The starting design is a helical minibinder of 86 residues that has no settled position on its target, a mannose-6-phosphate isomerase type II C-terminal domain-containing protein from a Gammaproteobacteria bacterium. Nothing here is measured in a laboratory: all structures and binding effects are computed predictions.

Target sequence: MVMSKIQSILEDKQEKVIRPWGYYHLLVKTNEYLIKQIVILPKKSISLQKHKHRSEHWIVLNGEADIVIDNKIMLLKESESAFVPANKKHKITNNLSQPLIILETQLGKILSEEDIIRYDVDYTK

Starting binder sequence: QRERERRDRQVLPRVVPVILALAVLEQLAREGFLEEAEREMLALEREVEPLEQEDISPNVRQVIRLVIRVLRRARRRVRRARARQQ

Each variant mutates the working design, meaning the best binder so far, and is compared with it. Until a design has a reliable pose, its residues have no contacts to report.

What does Leu22→Val do in the binder's first helix? Predicted affinity is about the same, so the starting design stays. The smaller valine only grazes the target's Ser79 and Ser81, probably too lightly to matter.

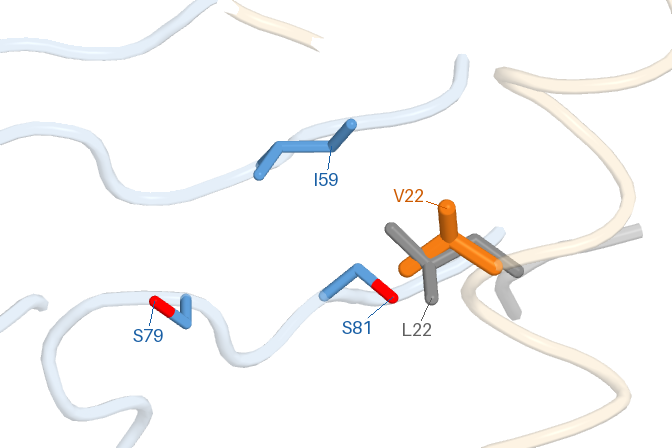
Leu22→Val near target Ile59, Ser79 and Ser81, with the old side chain gray, the new one orange and target residues blue. Only one of the repeated predictions is pictured each time, with dashes for its possible hydrogen bonds; the text goes by what most predictions agree on, which may be fewer bonds.

How do Pro58→Asn, Arg73→Gln and Arg77→Lys fare in the third helix? Together they are predicted to weaken binding. They remove a rigid proline and a positive charge, but the pose remains uncertain and no contact explains the result.

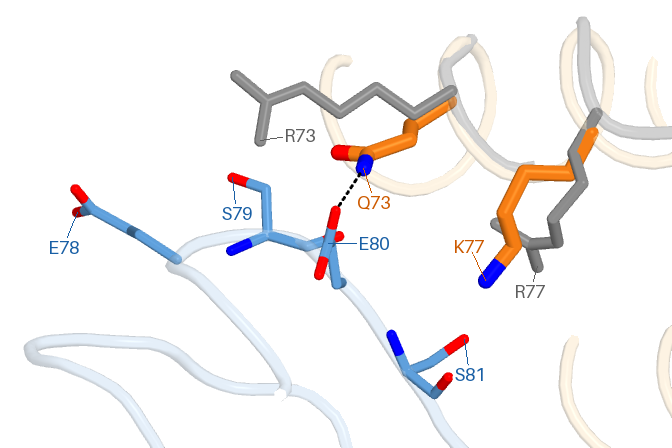
Arg73→Gln and Arg77→Lys near target Glu78, Ser79 and Glu80, with the old binder laid onto the new pose.

What about Ala23→Gly in the first helix, with Leu66→Val and Arg69→Lys in the third? Predicted binding is essentially unchanged. All three side chains shrink, the binder still finds no clear position, and the mutations are set aside.

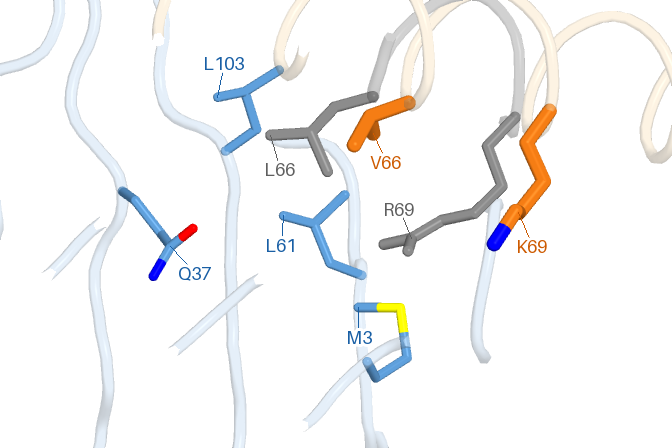
Leu66→Val and Arg69→Lys near target Met3, Gln37, Leu61 and Leu103.

What comes of Glu26→Lys in the first helix, with Asn59→Ala and Arg69→Ile in the third? The result is a predicted loss. One charge is reversed and two polar groups disappear, but without a dependable pose the cause is unknown.

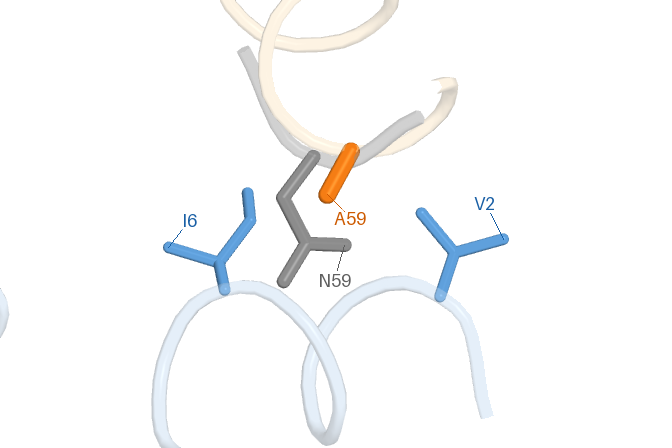
Asn59→Ala near target Val2 and Ile6, with the old binder laid onto the new pose.

How does the binder respond to Leu22→Phe in the first helix and Val63→Ala in the third? It is predicted to bind worse. Enlarging one hydrophobic side chain while trimming another yields no reliable interface to interpret.

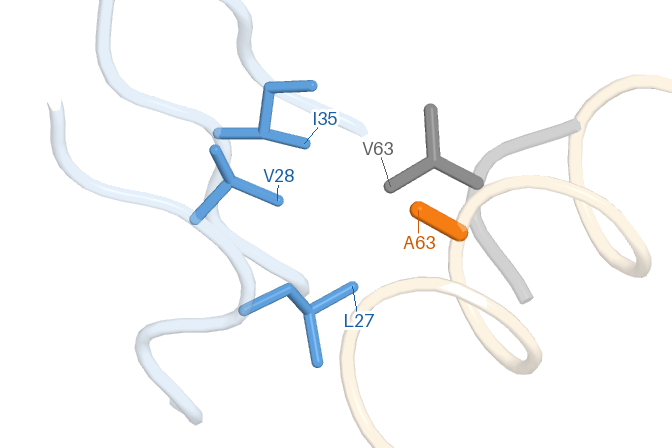
Val63→Ala near target Leu27, Val28 and Ile35.

What happens with Ala23→Leu in the first helix, plus Gln62→Asn and Ala74→Gly in the third? These are expected to reduce affinity. Glycine could loosen the helix, though the placement is unresolved and the three effects cannot be separated.

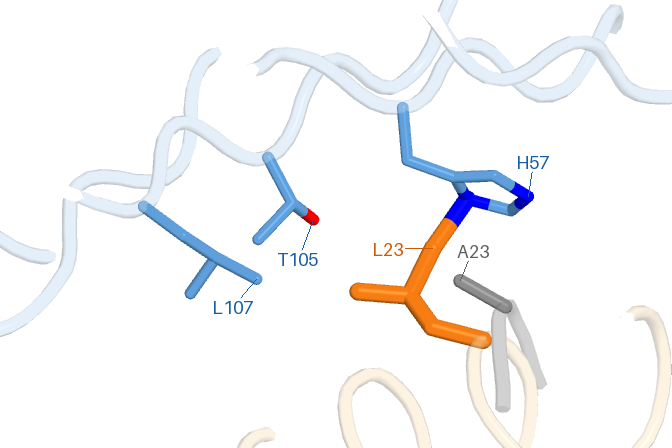
Ala23→Leu near target His57, Thr105 and Leu107, with the old binder laid onto the new pose.

What do Ile19→Val in the first helix and Arg73→Ile in the third do together? Predicted affinity is lower. The binder again lacks a convincing pose, and the result says little about either mutation alone.

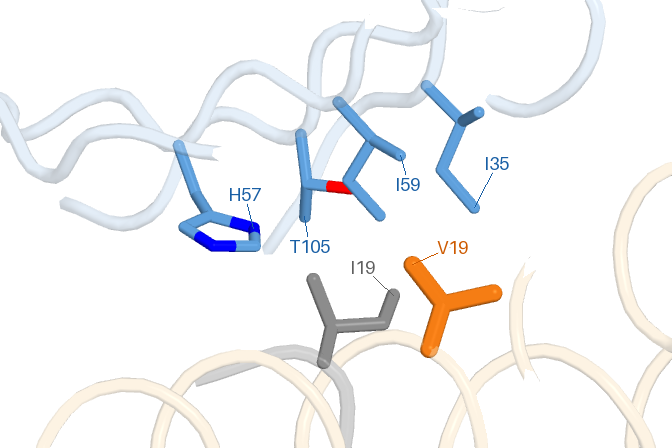
Ile19→Val near target Ile35, His57, Ile59 and Thr105.

How do Val16→Pro and Leu20→Phe affect the first helix? The pair is predicted to weaken binding. No stable contacts emerge; proline lacks the backbone hydrogen that a helix needs and may distort this stretch.

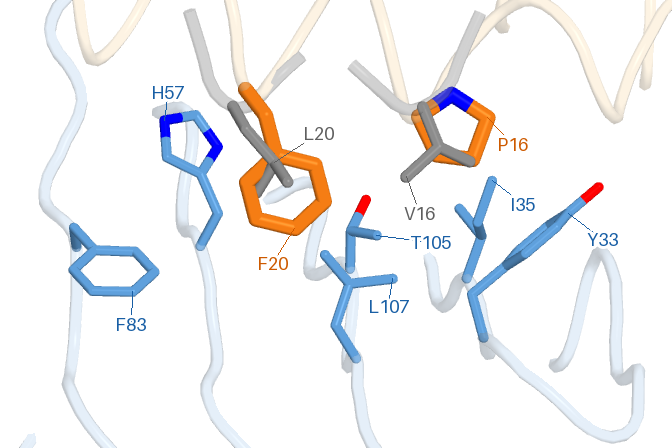
Val16→Pro and Leu20→Phe near target Tyr33, Ile35, His57, Phe83 and Leu107.

What follows from Arg9→Glu and Pro13→Gly, earlier in the same helix? They bring a large predicted gain, and this variant becomes the working design. The binder now has a defined pose, yet Glu9 only brushes the target's Thr30, and Gly13 its Tyr33, both in loops. Such light contacts hardly explain the gain. Removing the proline may let the helix settle, or the charge reversal may help.

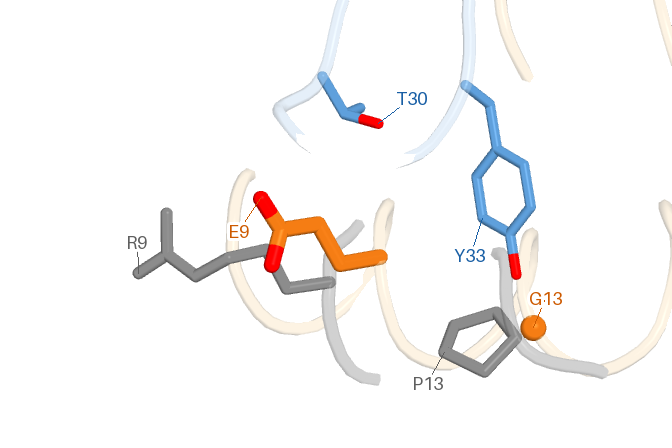
Arg9→Glu and Pro13→Gly near target Thr30 and Tyr33.

What does Glu9→Met do to that light contact with the target's Thr30? It is predicted to weaken binding, so Glu9 stays. Methionine packs more fully against Thr30, so extra contact is apparently not enough. This spot may suit an acidic side chain better than a hydrophobic one.

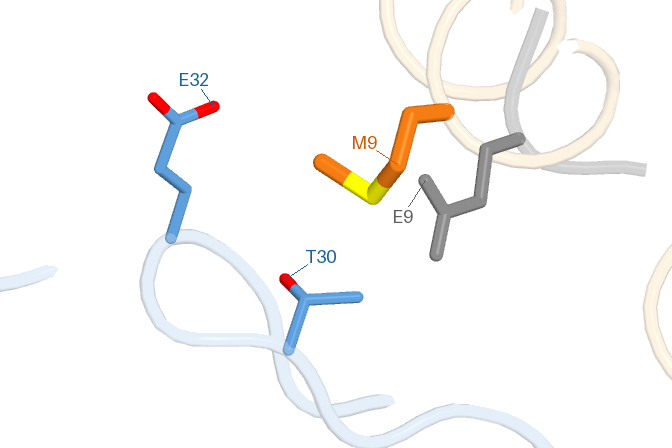
Glu9→Met near target Thr30 and Glu32.

What about Arg73→Ile alone, where the arginine now rests on the target's Glu78 and Ser79 and forms a salt bridge with Glu78? Predicted affinity is much higher, and the mutation is kept. Isoleucine preserves the packing, while the binder's Arg69 takes over the salt bridge and gains a hydrogen bond to the backbone of target Leu61. A compact side chain may leave Arg69 room to do so. The earlier predicted loss with Ile73 came alongside Ile19→Val and in a different background, so context seems to matter.

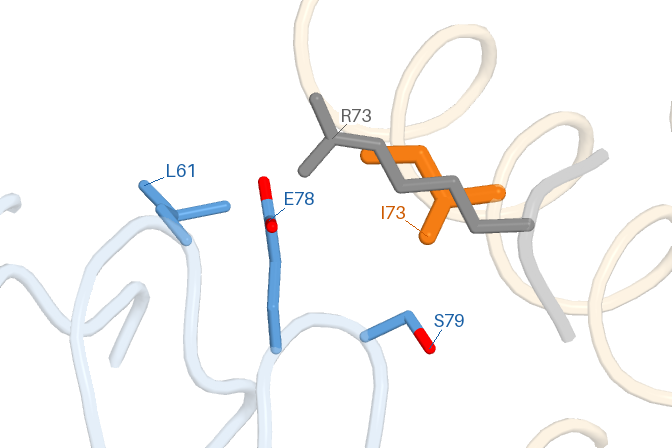
Arg73→Ile near target Leu61, Glu78 and Ser79.

What is the effect of Asn59→Leu and Leu66→Ile? The binder's Asn59 hydrogen-bonds to target Gln14 and the backbone of Leu27, and also packs on Leu27, while its Leu66 lies against target Leu61. The variant is predicted to bind far worse and is dropped. Its pose becomes unreliable, perhaps because leucine cannot make those hydrogen bonds or because isoleucine branches too close to the backbone to fit.

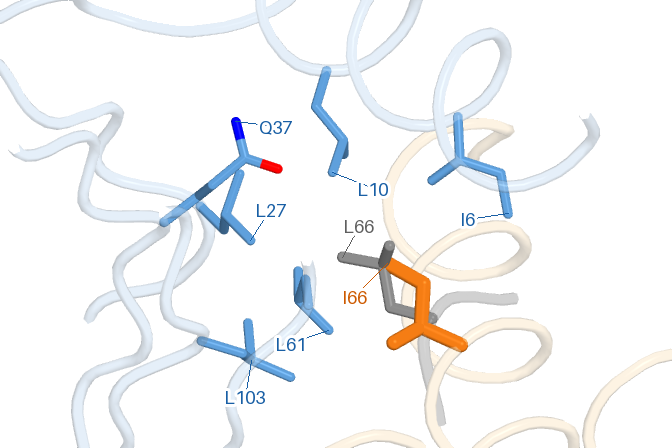
Leu66→Ile near target Ile6, Leu10, Gln37, Leu61 and Leu103.

How do Leu20→Gln and Ala23→His fare, when Leu20 packs on the target's His57 and Leu107, and Ala23 just reaches its His57 and Ser81? They are expected to enhance affinity and join the working design. Gln20 keeps both of leucine's partners. His23 hydrogen-bonds to the side chain and backbone of target Ser81 and packs along the strand from Ser81 to Phe83. The binder's Val16, Ile19 and Glu26 also gain packing, though its Gln62 loses a hydrogen bond to target Gln37. A polar ring plausibly suits this strand, but the two mutations share the credit.

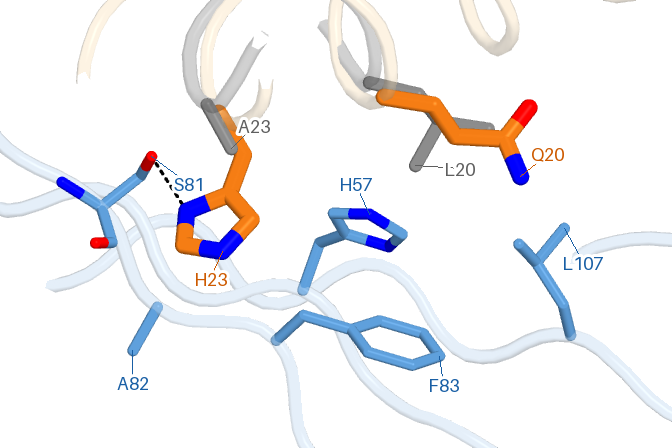
Leu20→Gln and Ala23→His near target His57, Ser81, Ala82, Phe83 and Leu107.

What happens with Ile19→Leu and Asn59→Ser, where Ile19 lies on the target's His57 and Ile59, and Asn59 still bonds to its Gln14 and Leu27? The result is a large predicted loss, and neither is kept. Ser59 holds on to Leu27 but loses Gln14, and Leu19 loses His57. The binder's Glu26 gains a hydrogen bond to target Ser79, but Gln20 leaves both its partners and His23 leaves target Ala82. This suggests that the first helix sits less snugly, although either mutation could be responsible.

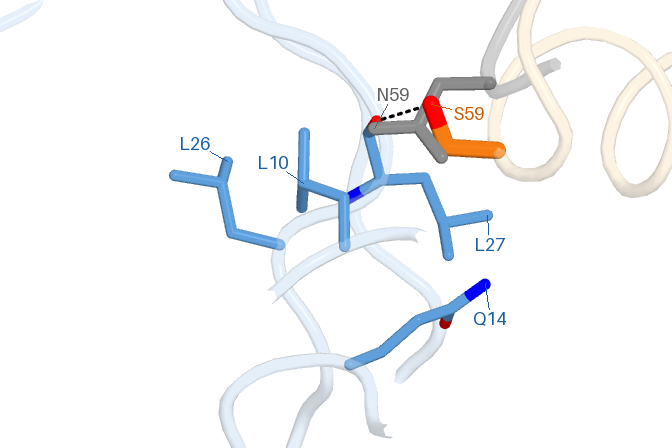
Asn59→Ser near target Leu10, Gln14, Leu26 and Leu27.

What do Val18→Ala, Asn59→Asp and Arg77→Lys do together? Val18 has no lasting target contact, Asn59 retains its two hydrogen bonds, and Arg77 bonds to the backbone of target Glu78 and forms a salt bridge with Glu80. The variant is predicted to bind better, and all three are carried forward.

Ala18 still makes no steady contact, and Asp59 only packs on target Leu27, so asparagine's hydrogen bonds appear dispensable. The binder's Lys77 keeps the backbone bond and trades the salt bridge for a hydrogen bond to target Ser79. The binder's Gln62 gains a bond to the backbone of target Ile9 and packs on Glu11 and Leu27, while Glu26 and Arg69 lose some packing and Arg69 loses its salt bridge. The third helix may have shifted into a better fit, with no single mutation clearly the cause.

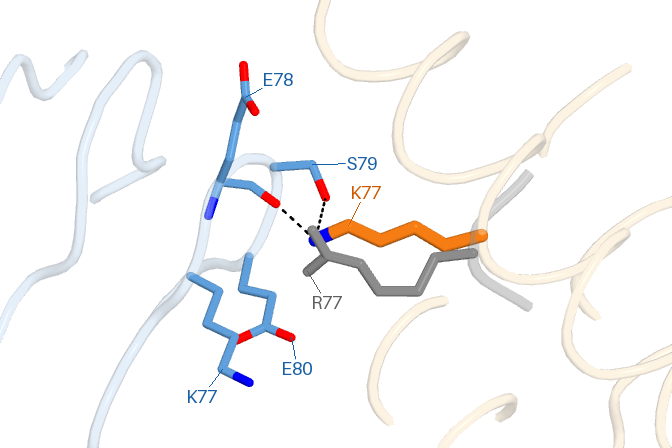
The binder's Arg77→Lys near target Lys77, Glu78, Ser79 and Glu80.

What does Asp59→Leu do alone, at a position that packs on the target's Leu27? It is predicted to weaken binding greatly and is discarded. The pose is no longer dependable, even though leucine might seem a natural partner for Leu27. Aspartate and asparagine may help cap the start of the third helix, but serine often does that too, so their particular size and shape may also count.

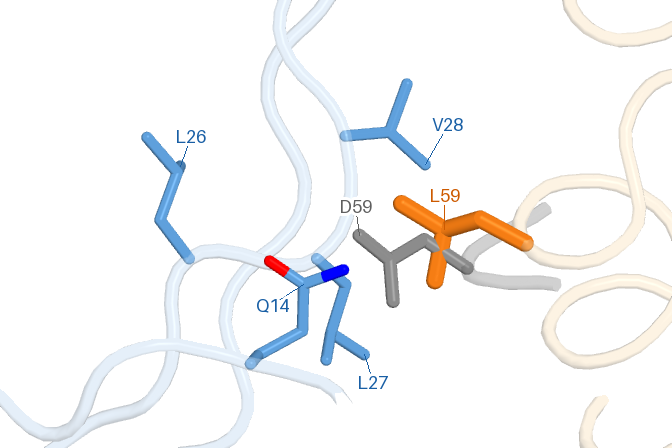
Asp59→Leu near target Gln14, Leu26, Leu27 and Val28.

How do Val63→Ile and Val70→Ser fare, when Val63 packs on the target's Leu27 and Ile35, and Val70 on its Ile59 and Ser79? Predicted affinity is far lower, and the working design stands. The binder loses its defined position. Isoleucine may crowd one hydrophobic contact, or serine may leave the other underfilled.

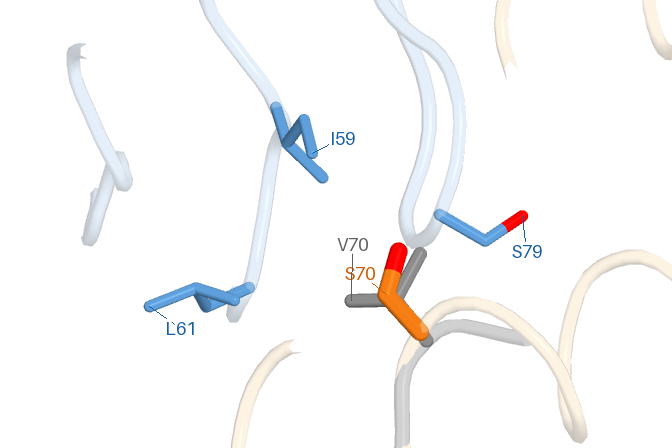
Val70→Ser near target Ile59, Leu61 and Ser79, with the variant laid onto the earlier design's pose.

The best design overall carries Arg9→Glu, Pro13→Gly, Val18→Ala, Leu20→Gln, Ala23→His, Asn59→Asp, Arg73→Ile and Arg77→Lys. It is predicted to bind far better than the start, through a confidently modelled interface.

Final binder sequence: QRERERRDEQVLGRVVPAIQALHVLEQLAREGFLEEAEREMLALEREVEPLEQEDISPDVRQVIRLVIRVLRIARRKVRRARARQQ

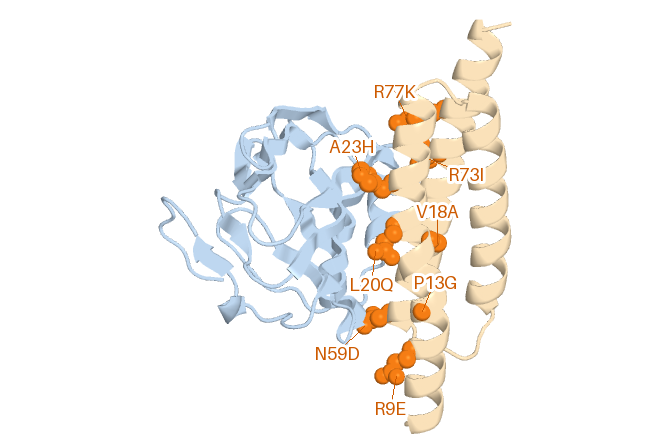
The final complex, with the target pale blue, the binder pale orange and side chains that differ from the start as orange spheres.

What, then, does this target want from a binder? The predictions favor two helices laid against its strands, with hydrophobic side chains at the center. In the first helix, Leu12, Val16 and Ile19 cover the target's Val28, Tyr33, Thr105, His57 and Ile59. In the third, Val63, Leu66 and Val70 cover its Leu27, Ile35, Ile9, Leu61 and Ile59, and Ile73 is preferred to arginine against its Glu78 and Ser79.

Around this core, the predictions favor polar side chains. The binder's Gln20 rests on target His57 and Leu107, His23 and Glu26 bond to target Ser81, Gln62 to target Ile9 and Gln37, and Lys77 to target Glu78 and Ser79. The binder's Arg30 and Arg65 form salt bridges with target Glu80 and Glu11, respectively.

The predictions argue most directly against leucine at binder position 59 and methionine at 9, where acidic residues do better. Proline in the middle of the first helix and changes to the hydrophobic core at 19, 63, 66 or 70 also look risky, though that evidence comes only from combined mutations.